# Nanobody recognition of Enhancer of rudimentary homolog

The target is Enhancer of rudimentary homolog, a small, conserved eukaryotic protein, here from flowering plants (Mesangiospermae).

Target sequence: MAGRHTIILMQPSQNRASRTFMDYNSINHALDGICGLYERKIRDINPMVPNITYDISDLYNFIDGLADISALVFDHSIQAFLPYDRQWIKQKLFQHLKKLSQR

Starting nanobody (VHH): EVQLVESGGGLVQPGGSLRLSCAASGFNFGNSFMHWVRQAPGKGLEWIGRIDPDLDTNYAPSLKSLVTISRDNSKNTLYLQMNSLRAEDTATYYCVRAAISIYGQLFDHWGQGTTVTVSS

Here is the predicted structure of the unmutated complex.
């Protein structure tokens, strides 16, 4: 199944100049991208650790520490982008990581 | 410091039931993926099942009808209910926490185990 276009809008700090966006070809790729940002932060702090893992609370704390985050997800049925908030993103991250851990 | 302490093991007759407990501390238990794993004497490790933060459970197919995993997040306690116990259920039972990433999971903390002996 072809993925949806997903745009992540993010403001990492209270400085509005820190605002950025990231464009992905699917929701799953966007969720991988967000986890990857957190995992890179962990790796930068702990460069000696070969395998980055965390619990979901650590990821939630990372997301909650952002001044702002939201998503725009293209919905083929209405041919428009729909906006989603931080709580939706956290719920999607949980389900995504749950699915990947079931391997 | 992450701590996992199993209890409730002991001697049980075949056909009996037993509930194991695991007291957890030092981490956010309610948001953790928790597993039960056992090791029979002289055998390898056998995965029993897991319970997710949203209370969804998954079990090894051979044990699915015999065990139930539950949790009480207000008490930071994981449970394993075992029914219709058989001699092959004799094992040390471990409470295990999984840490996760987009690349998989790692069983990063194990309890010391509690021993169940099913004797006929």
């Amino acid at each position: 199944m072809a993925g949806r276009h997903t745009i992540i809008l993010m403001q990492p700090s209270q400085n509005r100049a820190s605002r950025t966006f990231m464009d992905y070809n699917s929701i799953n790729h966007a969720l991988d991208g967000i986890c990857g940002l957190y995992e890179r932060k962990i790796r930068d702090i702990n460069p000696m650790v070969p395998n980055i893992t965390y619990d979901i609370s650590d990821l939630y704390n990372f997301i909650d520490g952002l001044a702002d985050i939201s998503a725009l997800v293209f919905d083929h049925s209405i041919q428009a982008f729909l906006p989603y908030d931080r709580q939706w993103i956290k719920q999607k991250l949980f389900q995504h990581l749950k699915k990947l851990s079931q391997r | 410091e992450v701590q996992l302490v199993e209890s409730g093991g002991g001697l049980v007759q075949p056909g009996g039931s037993l509930r194991l407990s695991c007291a957890a501390s030092g981490f956010n238990f309610g948001n953790s993926f928790m597993h039960w794993v056992r090791q029979a004497p002289g055998k390898g490790l056998e995965w029993i099942g897991r319970i997710d933060p949203d209370l969804d459970t998954n079990y090894a197919p051979s044990l699915k009808s015999l065990v139930t995993i539950s949790r009480d997040n207000s008490k930071n306690t994981l449970y394993l209910q075992m029914n219709s116990l058989r001699a092959e259920d004799t094992a040390t039972y471990y409470c295990v926490r999984a840490a996760i990433s987009i690349y998989g999971q790692l069983f990063d903390h194990w309890g010391q185990g509690t021993t169940v002996t099913v004797s006929s």

Residues are numbered sequentially along each chain, not by an antibody scheme. The site on the target comprises a helical stretch from D32 to E39, a loop and adjoining helix from N51 to Y60, and the end of the last helix with its tail, from F94 to R103. All structures and outcomes here come from computational prediction and assessment of the interface, not from measurement. Each mutant is made from, and compared with, the current lead, which at first is the starting nanobody.

## 1. F33V

F33V in CDR1 weakens the modelled interaction. Binder F33 rests against target F94 and K98, whereas the valine mutant cannot be placed reliably on the target. A short, branched side chain probably fails to span the surface that the ring covers.

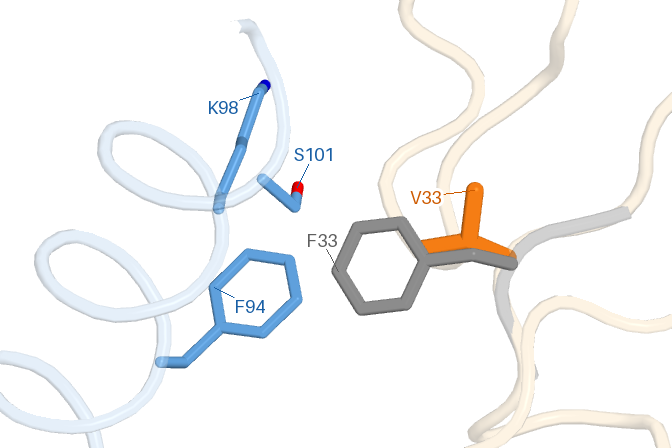
F33V laid onto the earlier design's pose, with the old side chain in gray, the new one in orange and target F94, K98 and S101 in blue. Throughout, dashed lines are the polar contacts of just the one model drawn; some don't hold up in repeat predictions, and the text doesn't count them.

## 2. D56Y

D56Y in CDR2 gives a poorer predicted binder. Binder D56 lies against target K98 and forms a salt bridge with it. With tyrosine, no dependable binding mode emerges, plausibly because a bulky, neutral ring cannot replace the charge pairing.

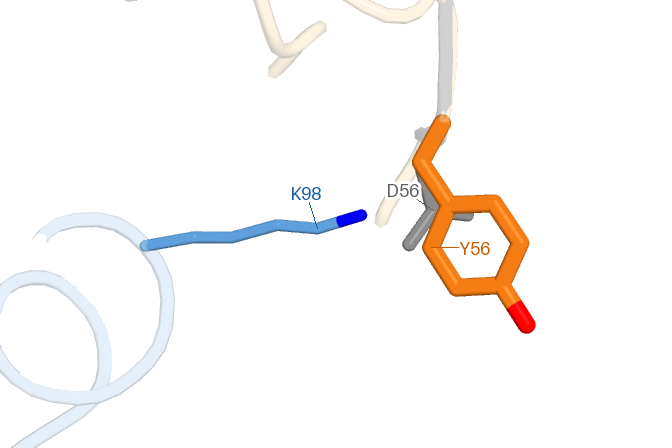
D56Y beside target K98.

## 3. N31Y

With N31Y in CDR1, predicted affinity rises. Binder N31 contacts target I56 and hydrogen-bonds to S57. Tyrosine gives up that bond but lies against I56, S57 and Y60, suggesting that broad coverage of this partly hydrophobic helix is worth more than the small polar contact. This mutant becomes the current lead.

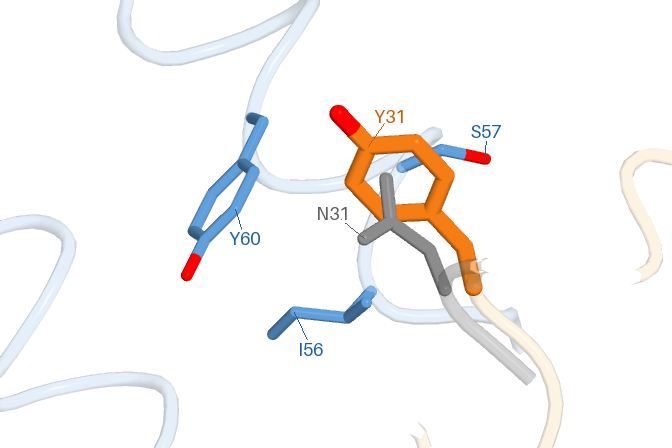
N31Y with target I56, S57 and Y60.

## 4. D56Q

D56Q is predicted to be severely damaging. In place of the lead's salt bridge between binder D56 and target K98, there is only an uncertain complex. Glutamine is polar and much less bulky than tyrosine, so the two replacements together point to the negative charge as the likely requirement.

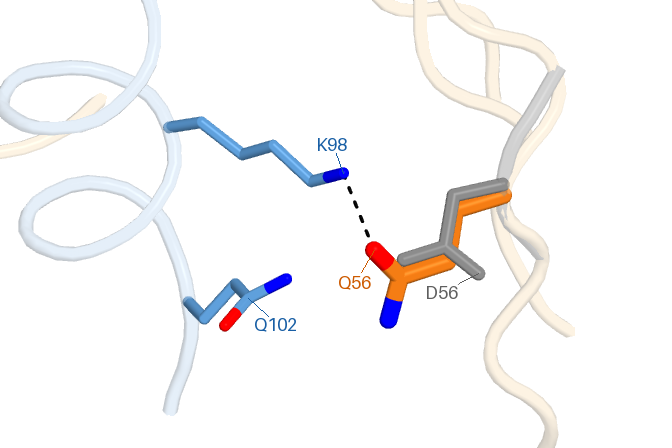
D56Q near target K98 and Q102.

## 5. Q105G

Predicted affinity falls sharply with Q105G in CDR3. Binder Q105 sits against target S101 and hydrogen-bonds to its backbone, while the glycine mutant has no well-defined bound position. Removing the side chain may both uncover the helix end and loosen CDR3.

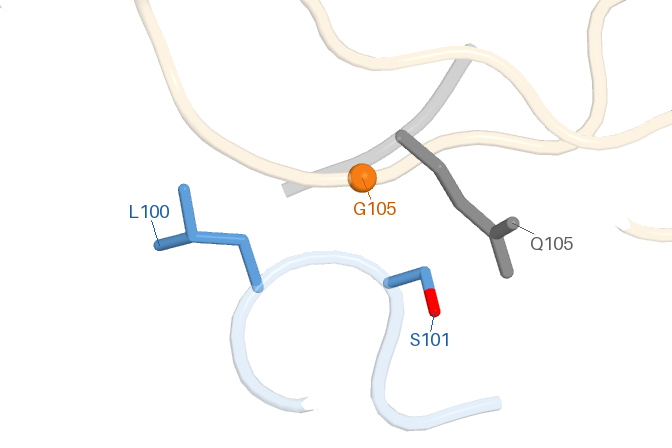
Q105G with target L100 and S101.

## 6. Y31V

Y31V makes the modelled interaction much weaker. Binder Y31 covers target I56, S57 and Y60, but with valine the docking is unreliable. Hydrophobic character alone seems insufficient here without the reach and flat face of the ring.

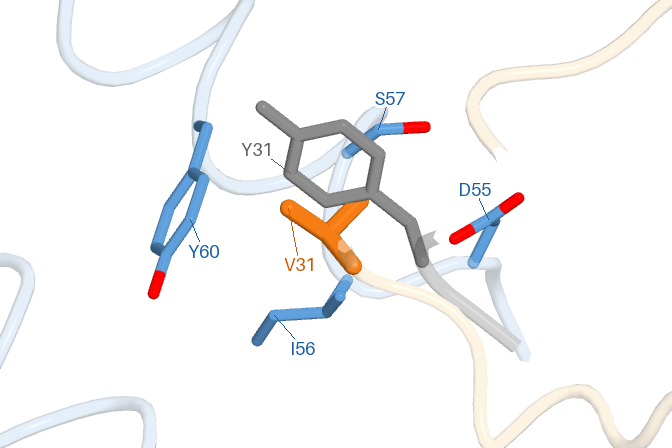
Y31V alongside target D55, I56, S57 and Y60.

## 7. F33D

The F33D mutant is a far poorer predicted binder. The contacts of binder F33 with target F94 and K98 give way to an unresolved arrangement. Although aspartate could in principle pair with lysine, this position appears to need a large nonpolar surface, as the valine result also suggests.

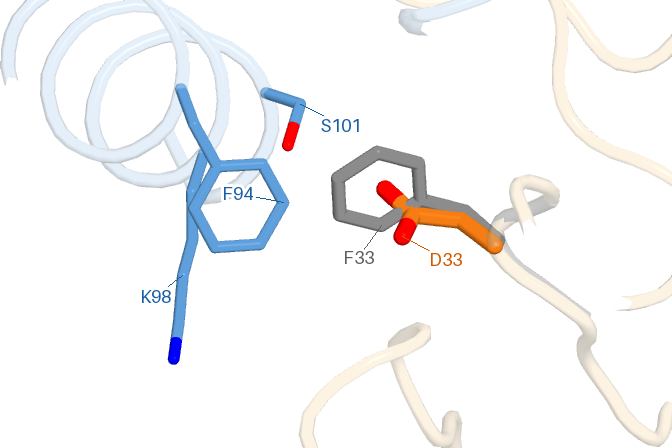
F33D superimposed on the earlier design's pose, with target F94, K98 and S101.

## 8. I102M

I102M in CDR3 is predicted to be advantageous. Binder I102 touches target C35 and E39, and its backbone hydrogen-bonds to E39. Methionine keeps these contacts and extends to target D32, perhaps because its unbranched chain follows the helix farther. Elsewhere, binder R50 gains a hydrogen bond to the backbone of target S101, which may also contribute. The current lead now carries N31Y+I102M.

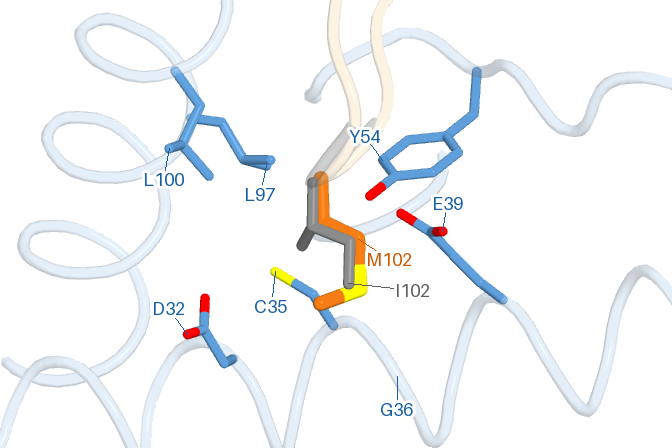
I102M among target D32, C35, G36, E39, Y54, L97 and L100.

## 9. S101R

S101R in the binder's CDR3 greatly lowers predicted affinity. In the current lead, this serine only grazes target E39, I52, T53, Y54 and L97. Arginine yields no trustworthy complex, despite the acidic E39 nearby. A residue with such light contacts may still occupy a space too tight for a long side chain.

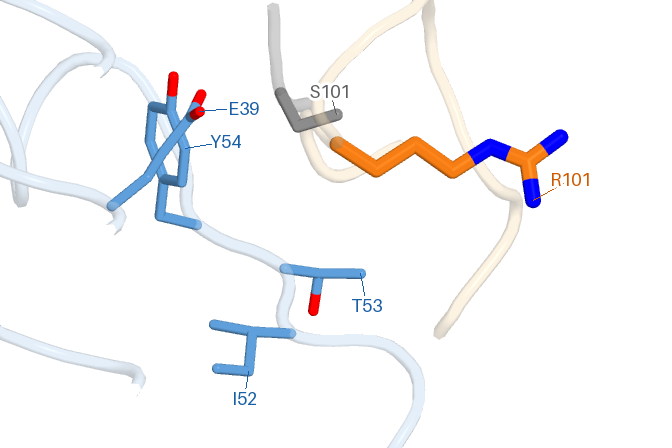
Binder S101R with target E39, I52, T53 and Y54.

## 10. Q105F

Q105F is predicted to be tolerated, with little net change. Binder Q105 contacts target S101 and R103 and hydrogen-bonds to the backbone of that serine. Phenylalanine instead lies against target L97, L100 and S101.

Binder N28, F33 and I100 gain contacts with target S57, S101 and D55, respectively. Meanwhile, binder M102 loses touch with target D32 and C35 and gives up its backbone bond to E39. Gains and losses appear to cancel, and the lead keeps Q105.

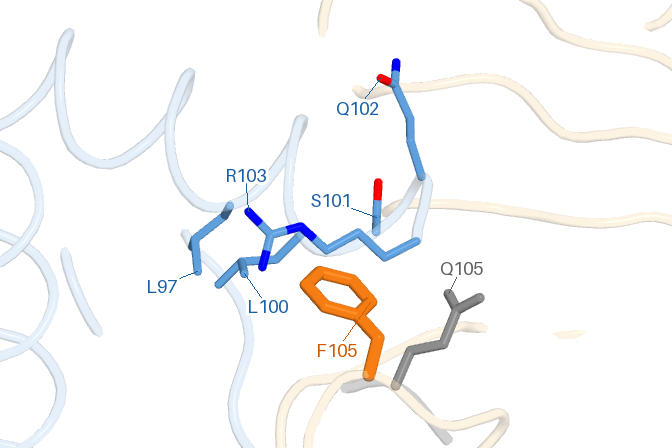
Q105F against target L97, L100, S101, Q102 and R103.

## 11. M102L

M102L leaves the modelled interaction about as strong as before. Like methionine, leucine contacts target D32, C35 and E39 and retains the backbone hydrogen bond to E39. Neither residue branches next to the backbone as isoleucine does, which may explain their shared fit. M102 stays in the lead.

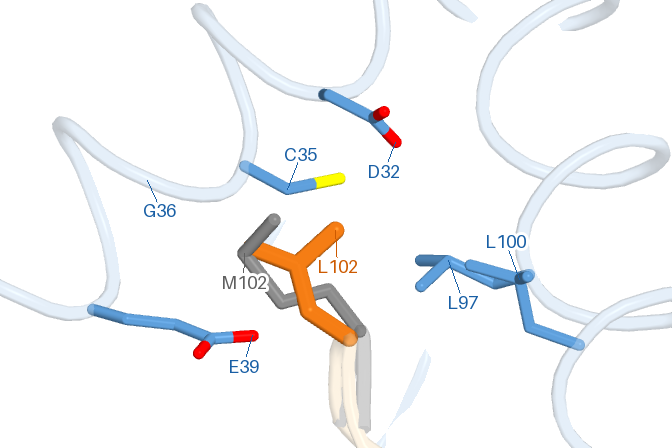
M102L with target D32, C35, G36, E39, L97 and L100.

## 12. D52E

With D52E in CDR2, the modelled interaction gets far weaker. Binder D52 nestles against target K98 in a salt bridge, but the glutamate mutant finds no convincing placement. Since the charge is unchanged, the extra methylene group probably upsets a closely fitted geometry.

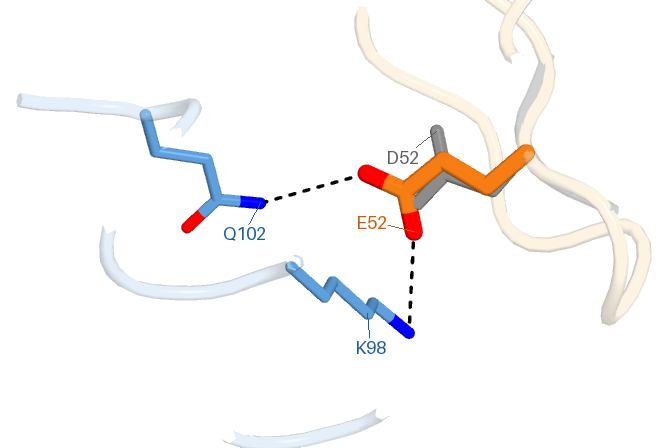
D52E beside target K98 and Q102.

## 13. Y31N

Y31N, which restores the starting residue, lowers predicted affinity. Tyrosine's coverage of target I56, S57 and Y60 shrinks to a contact with I56 and a hydrogen bond to S57. Binder N28 gains a hydrogen bond to target S57 and binder I100 a contact with I56, but these apparently do not make up for the ring.

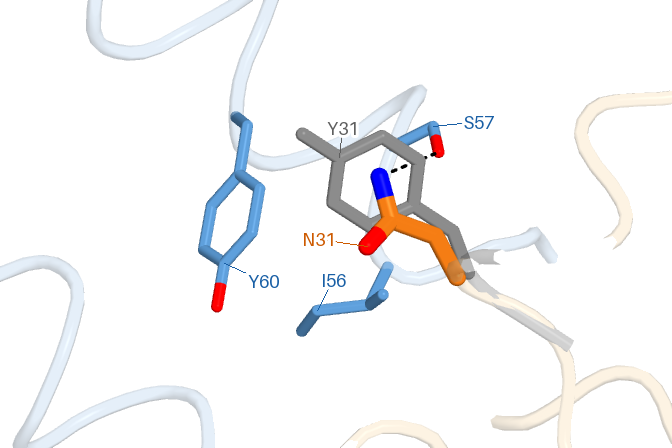
Y31N with target I56, S57 and Y60.

## 14. I100L

Predicted affinity is essentially unchanged by I100L in CDR3. Leucine preserves the main-chain hydrogen bond to the backbone of target Y54, though not isoleucine's packing against Y54 and L97. Binder F33 gains contact with target F94, while binder R50 loses its bond to the backbone of target S101. The main-chain pairing may matter more here than the exact aliphatic shape. The lead retains I100.

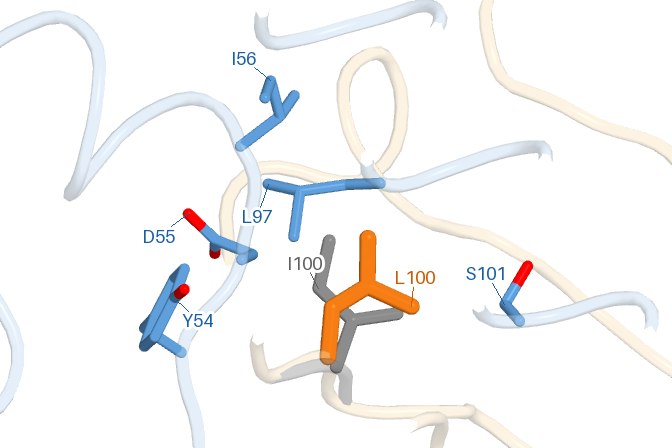
I100L among target Y54, D55, I56, L97 and S101.

## 15. R50D

R50D in CDR2 is predicted to be highly damaging. Binder R50 hydrogen-bonds to both the side chain and the backbone of target S101, whereas the aspartate mutant cannot be docked with confidence. Aspartate lacks arginine's reach and donor groups, and it may also repel the binder's acidic CDR2 residues.

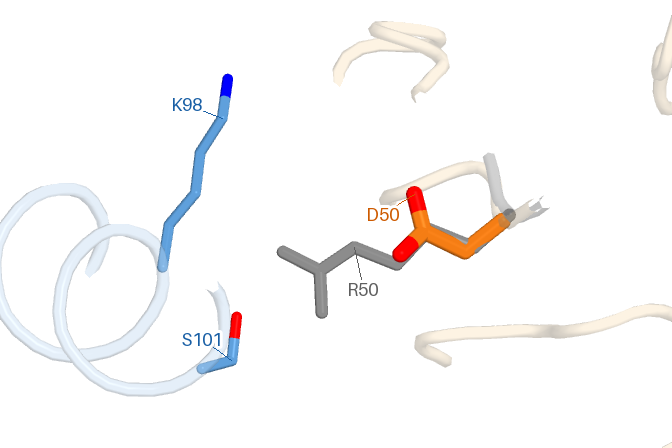
R50D near target K98 and S101.

## 16. R50L

R50L produces a much poorer predicted binder. Leucine's side chain cannot form the hydrogen bonds that binder R50 makes to target S101, and the bound orientation becomes uncertain. Because a neutral replacement fares badly as well as an acidic one, the loss of arginine's long, charged donor is the likelier common cause.

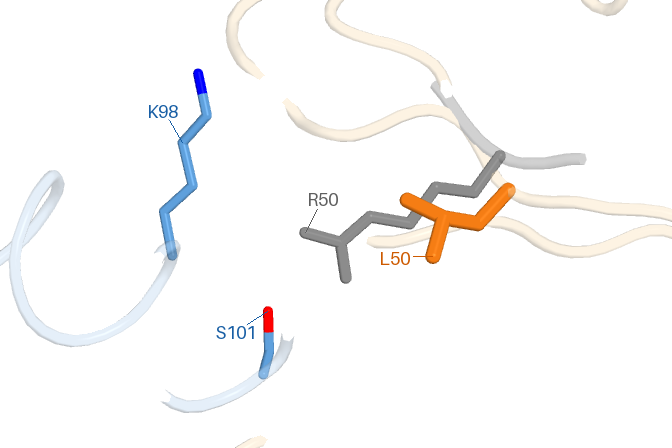
R50L with target K98 and S101.

## 17. F107D

F107D in CDR3 weakens the modelled interaction greatly. Binder F107 has no persistent contact with the target, yet the mutant lacks a reliable binding mode. The contacts do not explain this result, although the ring may support the conformation of CDR3.

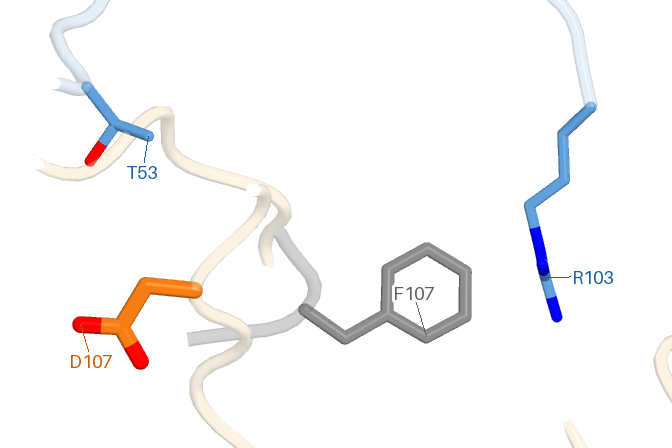
F107D laid over the earlier design's pose, with target T53 and R103.

## 18. A99G

With A99G in CDR3, predicted affinity rises substantially. Binder A99 rests on target T53, whereas glycine only brushes T53 and Y54. Elsewhere, binder N28 gains a hydrogen bond to target S57. These small changes do not readily account for so large an effect; glycine may relieve crowding or let the loop adopt a more suitable backbone shape. A99G joins the current lead.

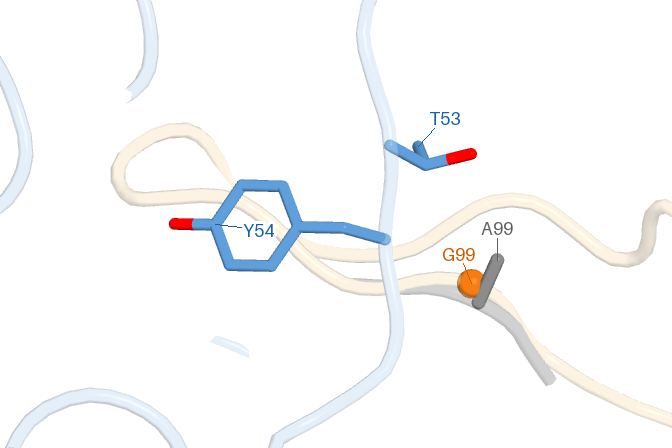
A99G beside target T53 and Y54.

## 19. D54Y

D54Y in CDR2 makes predicted affinity fall steeply. Binder D54 contacts target F94 and forms a salt bridge with K98, and tyrosine keeps only the F94 contact. Binder N28 also loses its hydrogen bond to target S57, binder Y31 its contact with Y60, and binder R50 its bond to the K98 backbone.

New contacts from binder Y31 to target D55, and from binder I100 to target D55 and I56, do not compensate. Exchanging the charge for a bulky ring seems to shift the wider interface, and the lead keeps D54.

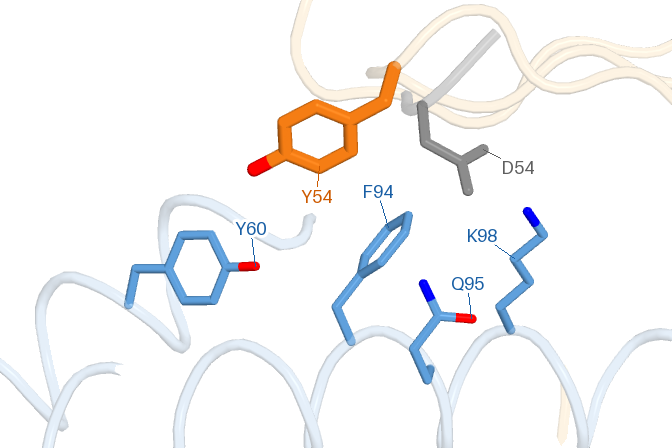
Binder D54Y with target Y60, F94, Q95 and K98.

## The resulting design

The best design carries N31Y+A99G+I102M. It is a far better predicted binder than the starting nanobody, and its interface is modelled with confidence.

Final sequence: EVQLVESGGGLVQPGGSLRLSCAASGFNFGYSFMHWVRQAPGKGLEWIGRIDPDLDTNYAPSLKSLVTISRDNSKNTLYLQMNSLRAEDTATYYCVRAGISMYGQLFDHWGQGTTVTVSS

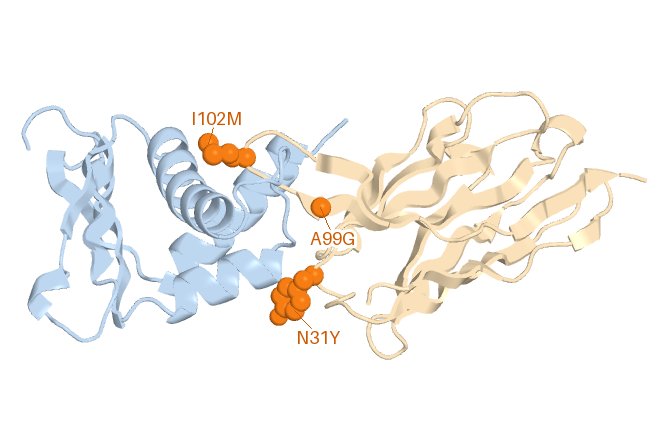
The whole final complex, with the target in pale blue, the binder in pale orange and side chains that differ from the start as orange spheres.

## What this target wants from a binder

At the target's last helix, the predictions favor an acidic cluster around K98, supplied by binder D52, D54 and D56. Beside it, they favor an aromatic ring at binder position 33 against target F94 and K98, and arginine at position 50 to hydrogen-bond to the helix end. Binder position 105 can meet that end with either glutamine or phenylalanine.

Across the rest of the site, the models prefer tyrosine at binder position 31, covering target I56, S57 and Y60. In CDR3 they favor glycine at 99, isoleucine or leucine at 100 with its backbone paired to target Y54, and the small serine over arginine at 101. Methionine or leucine at 102 suits the target helix bearing D32, C35 and E39.

The predictions argue against neutralizing the binder's acidic cluster, lengthening D52, replacing R50, shrinking the rings at 31 and 33, or removing the side chain at 105. They also favor keeping binder F107 over an acidic replacement, even though it makes no steady contact with the target.